Student: The target is a DUF3168 domain-containing protein from Paraburkholderia.

Target sequence: MANSINAIVRVALDPLVDDRVFPGAAPPNTPTPYIAYQRVGGADSDTLDGISTTRNARMQVAVWSTSCEASTVLMDQAMAALCGDAIKGKPIGEPVDAYEEATKLYGSRLDISIWYST

Starting minibinder: DSFLDDLKSEADREEFKRALEMPAREMSRYIRENIKRLAGWGMEAFLRLLETYRAKAEEERRAQ

Tutor: All structures and binding outcomes here are computed predictions, not measurements.

Student: What does glutamine in place of the binder's Arg61 do?

Tutor: It is predicted to bind about as well, so the starting design remains the running best. Arg61, on helix 3, forms a salt bridge with the target's Asp19, while neutral glutamine finds no lasting partner. That bridge seems dispensable here.

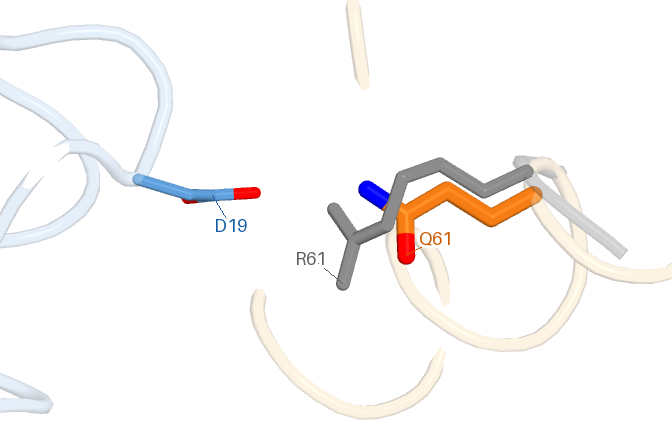
Glutamine (orange) in place of Arg61 (gray), with the target's Asp19 in blue. Each close-up shows one of several predicted models, with close polar atoms joined by dashes; some don't hold up in repeat predictions, and the text doesn't count them.

Student: And threonine in place of Arg32, on helix 2?

Tutor: The swap is computed to be neutral and is not kept. Like arginine, threonine hydrogen-bonds to the backbone of the target's Pro15 and rests against Leu16. It gives up the packing against Pro15, apparently at little cost.

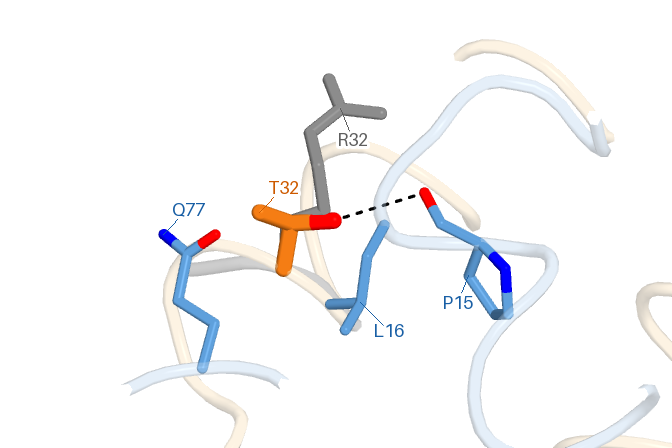
Threonine in place of Arg32, with target residues Pro15, Leu16 and Gln77.

Student: What about leucine in place of Ala39?

Tutor: That is strongly disfavored by the calculation, so alanine stays. Ala39, on helix 2, sits against the target's Ala81 and makes backbone-to-backbone hydrogen bonds with Asp85 and Ala86. With leucine, no reliable binding arrangement emerges. The backbones probably lie too close to admit its bulk.

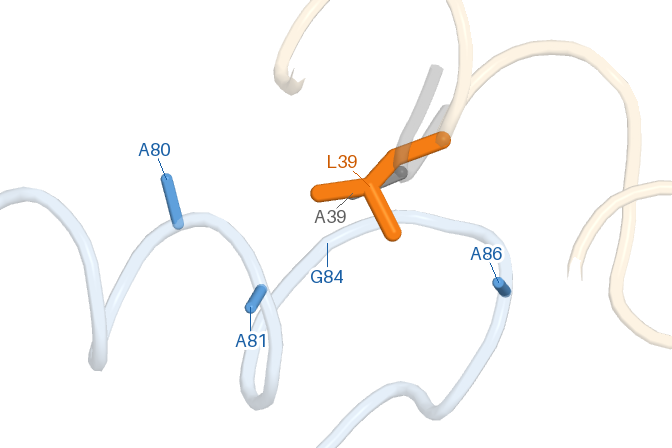
Leucine in place of Ala39, with target residues Ala80, Ala81, Gly84 and Ala86.

Student: How does arginine in place of Met43 fare?

Tutor: It is predicted to bind better and becomes the running best. Both side chains lie against the target's Ala86 from helix 3, and the binder's Arg32 stops packing against target Pro15. These contacts do not explain the gain.

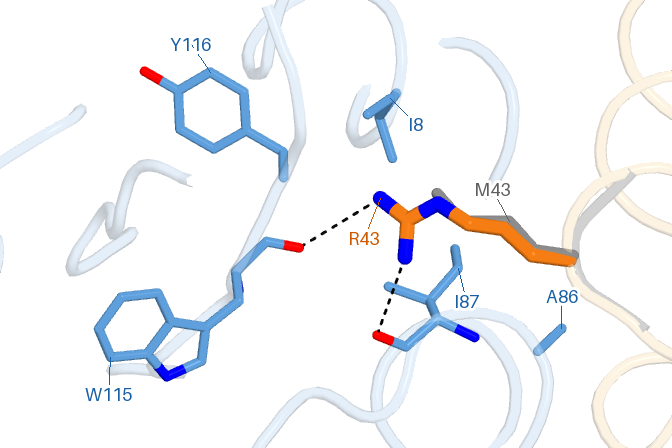
Arginine in place of Met43, with target residues including Ala86, Ile87 and Trp115.

Student: With Arg43 carried forward, what comes of valine in place of Ala57?

Tutor: The calculation shows little preference, and Ala57 stays. On helix 3, alanine only grazes the target's Asp19, whereas the larger valine packs against it. The binder's Arg54 also gains a salt bridge to target Asp14, so added contacts need not improve a design.

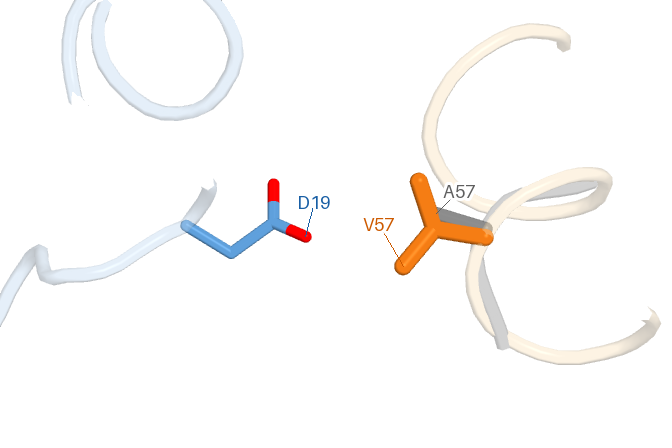
Valine in place of Ala57, with the target's Asp19.

Student: And leucine in place of Ala39, now alongside Arg43?

Tutor: Again it is computed to be highly unfavorable and is dropped. Alanine's close fit against the target's Ala81, Asp85 and Ala86 gives way to an uncertain placement of the binder. Arg43 does not seem to relieve the likely crowding.

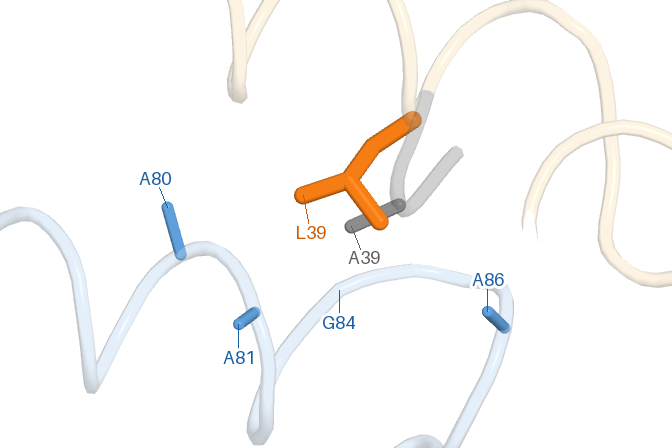
Leucine in place of Ala39, with the target's Ala80, Ala81, Gly84 and Ala86.

Student: What happens with phenylalanine in place of Ile31?

Tutor: The design is predicted to bind worse, so Ile31 remains on helix 2. Either residue meets the target's Pro15. The binder's Ser28 gains a hydrogen bond to that proline's backbone, but Arg32 loses its own. Binder residues Ala39 and Phe46 also lose their packing against target Ala81 and Ile87, respectively. The bulky ring may shift the whole binder.

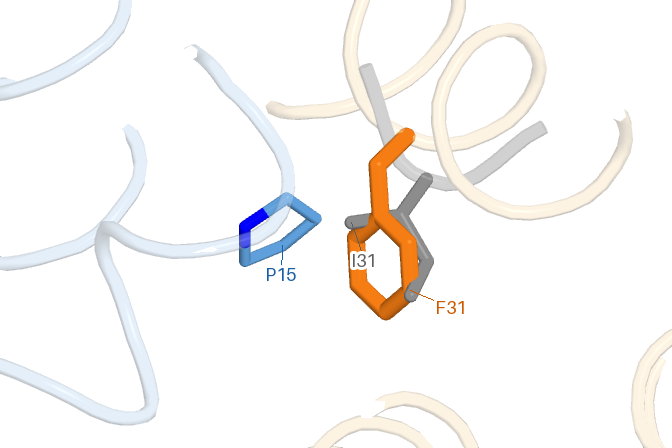
Phenylalanine in place of Ile31, with the target's Pro15.

Student: How about valine in place of Ala39?

Tutor: This round is computed to be roughly neutral, leaving the running best unchanged. Valine touches the target's Gly84 instead of Ala81 and lacks alanine's backbone bonds. The binder's Arg32 loses its bond to target Pro15, and Phe46 its contact with target Ile87, while Lys36 gains a salt bridge to target Asp76. Valine, smaller than leucine, seems to be accommodated by a rearrangement.

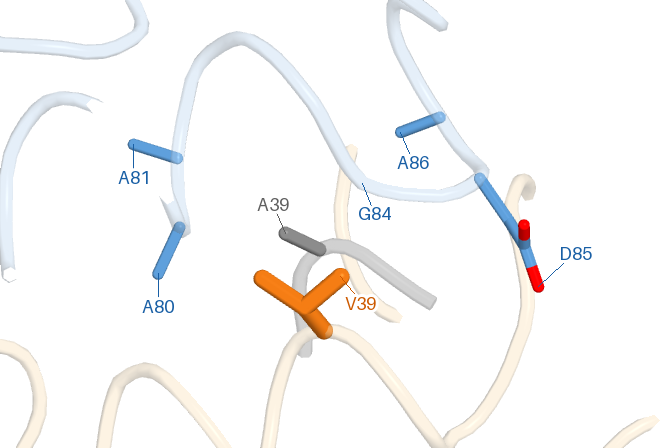
Valine in place of Ala39, with target residues including Ala81, Gly84 and Asp85.

Student: What does tryptophan in place of Leu50 do?

Tutor: It is predicted to bind far worse and is discarded. Leu50, on helix 3, nestles against the target helix carrying Val11 and Ala12. With tryptophan, the binder cannot be placed with confidence, suggesting that this nonpolar patch lacks room for a double ring.

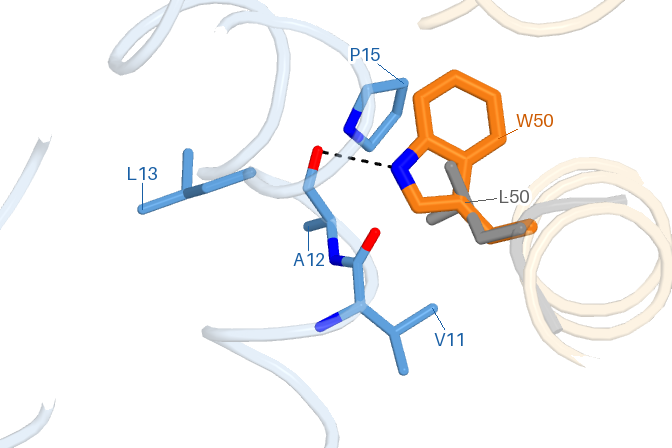
Tryptophan in place of Leu50, with target residues Val11, Ala12, Leu13 and Pro15.

Student: And histidine in place of Arg32?

Tutor: The calculation disfavors it heavily, so arginine stays. Arg32 bonds to the backbone of the target's Pro15 and touches Leu16, while histidine yields no trustworthy complex. Since threonine is tolerated in the starting design, lost charge or length is unlikely to be the whole reason. The rigid ring may fit poorly.

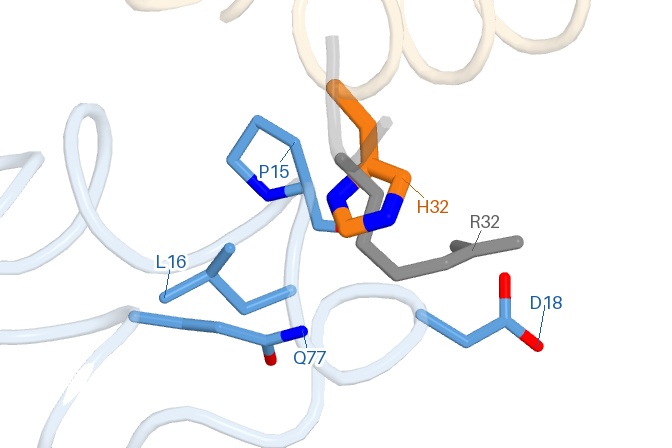
Histidine in place of Arg32, with target residues Pro15, Leu16, Asp18 and Gln77.

Student: What about leucine in place of Lys36, also on helix 2?

Tutor: That is computed to be very unfavorable, and Lys36 is retained. Lysine only brushes the target's Ala80. Leucine packs against it, but the binder's Ala39 and Phe46 lose their packing with target Ala81 and Ile87. The new nonpolar contact may come at the expense of the surrounding fit.

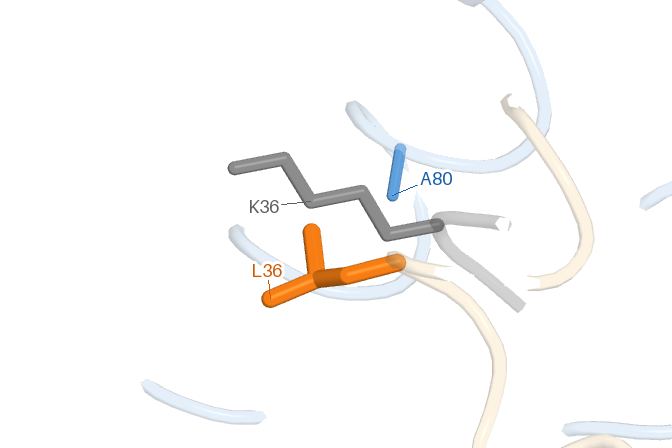
Leucine in place of Lys36, with the target's Ala80.

Student: How does leucine in place of Glu51 turn out?

Tutor: It is favored by the calculation and joins Arg43 in the running best. Glu51, on helix 3, touches the target's Met1 and hydrogen-bonds to the backbone of Ala2. Leucine merely skims target Val11, but the binder's Arg54 gains a salt bridge with target Asp14. Removing a nearby negative charge may free Arg54, though the same bridge brings no gain in the Val57 round, so the cause is unclear.

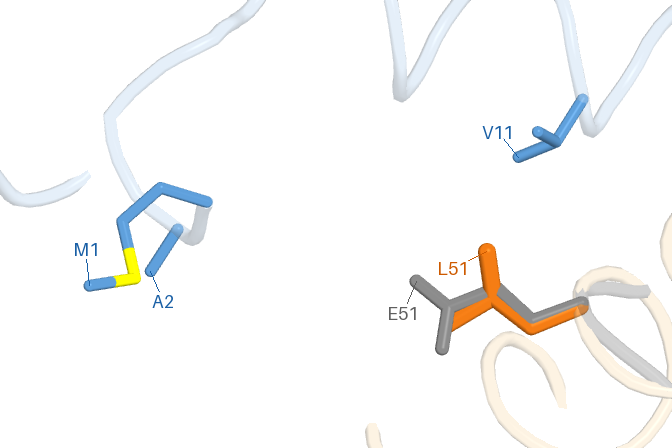
Leucine in place of Glu51, with target residues Met1, Ala2 and Val11.

Student: And valine in place of Ile31?

Tutor: It is predicted to bind worse, so isoleucine stays. Both touch the target's Pro15, and the contacts offer no explanation. With phenylalanine also disfavored, isoleucine's intermediate size may suit the space.

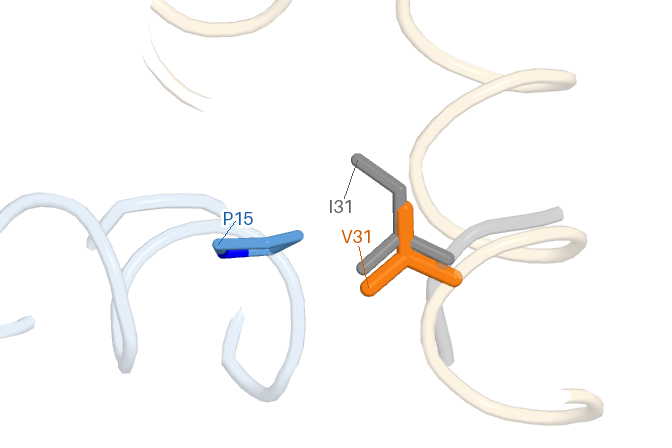
Valine in place of Ile31, with the target's Pro15.

Student: What comes of arginine in place of Tyr53?

Tutor: The swap is computed to be favorable and enters the running best. Tyr53, on helix 3, lies against the target's Asp14, Pro15 and Asp19, hydrogen-bonding to Asp19. Arginine keeps the proline contact and forms salt bridges with both aspartates. Its positive charge probably suits this acidic patch better than a neutral ring does.

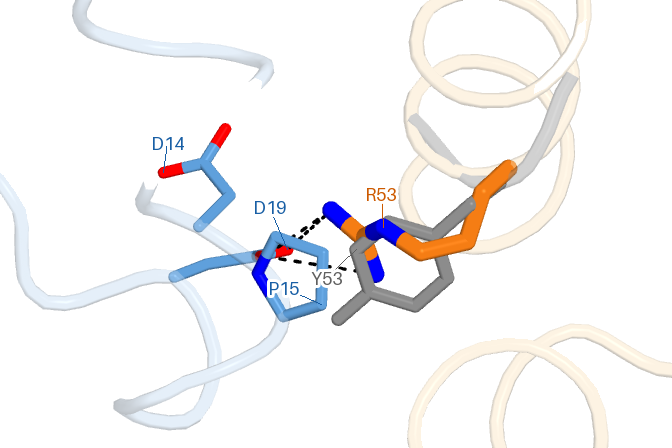
Arginine in place of Tyr53, with target residues Asp14, Pro15 and Asp19.

Student: Then what about methionine in place of Arg53?

Tutor: It is disfavored by the calculation, and Arg53 stays. Methionine still meets the target's Pro15 but cannot form the salt bridges, and the binder's Arg61 loses its bridge to target Asp19. Packing shifts too: the binder's Ile35 trades target Ala80 for Leu16, and Leu50 gains contact with Pro15 as Ser28 loses it. A long side chain without the charge appears insufficient.

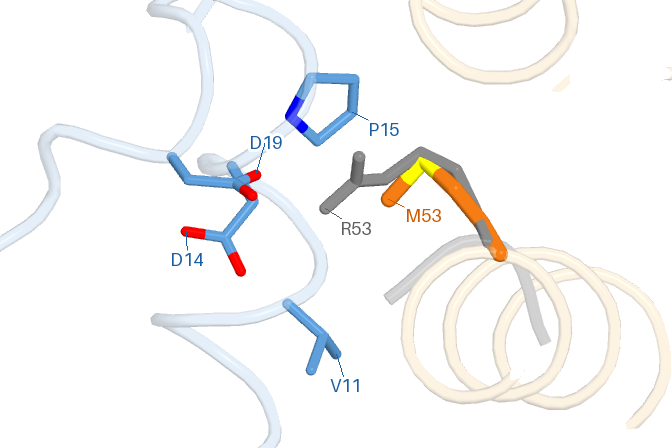
Methionine in place of Arg53, with target residues Val11, Asp14, Pro15 and Asp19.

Student: How does glutamine in place of Gly40 fare?

Tutor: It is predicted to bind much the same, so glycine remains. Gly40, on helix 2, scarcely reaches the target's Asp85 and Ala86. Glutamine rests against Asp85 and bonds to its backbone, a gain perhaps offset by the cost of immobilizing a flexible side chain.

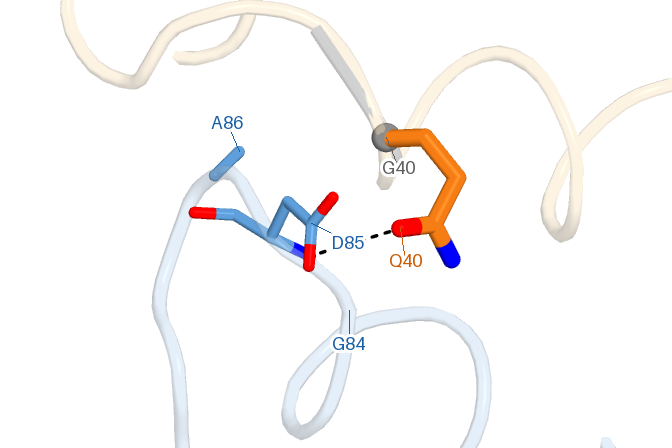
Glutamine in place of Gly40, with target residues Gly84, Asp85 and Ala86.

Student: And alanine in place of Ser28?

Tutor: It is neither favored nor disfavored, and Ser28 stays. Both small residues touch the target's Pro15 from helix 2, so serine's hydroxyl seems to add little.

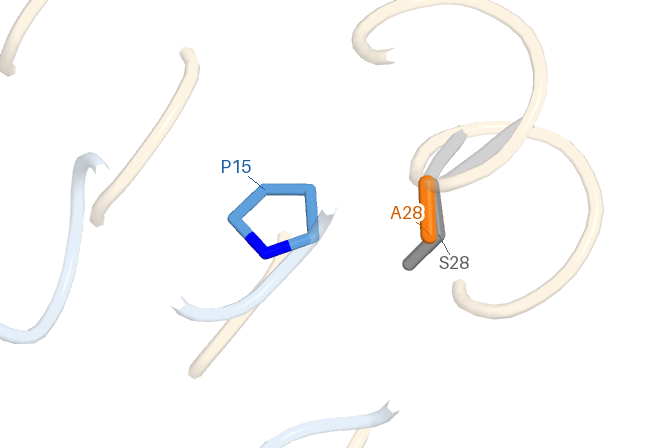
Alanine in place of Ser28, with the target's Pro15.

Student: Which design is best overall?

Tutor: The one carrying Arg43, Leu51 and Arg53. It is predicted to bind far better than the start, with a confidently modelled interface. In this complex, Arg43 hydrogen-bonds to the backbones of the target's Ala86, Ile87 and Trp115, which may explain its benefit, and Leu51 touches target Met1.

Final minibinder: DSFLDDLKSEADREEFKRALEMPAREMSRYIRENIKRLAGWGREAFLRLLLTRRAKAEEERRAQ

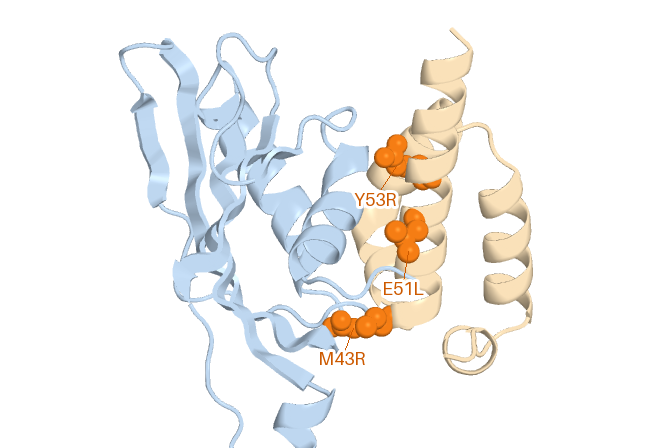
The final complex, with the target pale blue, the binder pale orange and side chains that differ from the start as orange spheres.

Student: So what does this target want from a binder?

Tutor: The predictions favor closely fitted nonpolar side chains: Ile31 against the target's Pro15, Leu50 against its Val11 and Ala12, and the unvaried Ile35 and Phe46 against its Ala80–Ala81 and Ala86–Ile87 patches. Small Ala39 lets the binder's backbone, along with that of Trp41, bond to the target loop around Ala86.

They also favor arginine at binder position 53, between the target's Asp14 and Asp19, arginine at 43 near the target's backbone, and leucine over glutamate at 51. Binder positions 28, 40, 57 and 61 tolerate the swaps tried. The predictions argue against leucine at 36 or 39, tryptophan at 50, histidine at 32, phenylalanine or valine at 31, and giving up the positive charge at 53.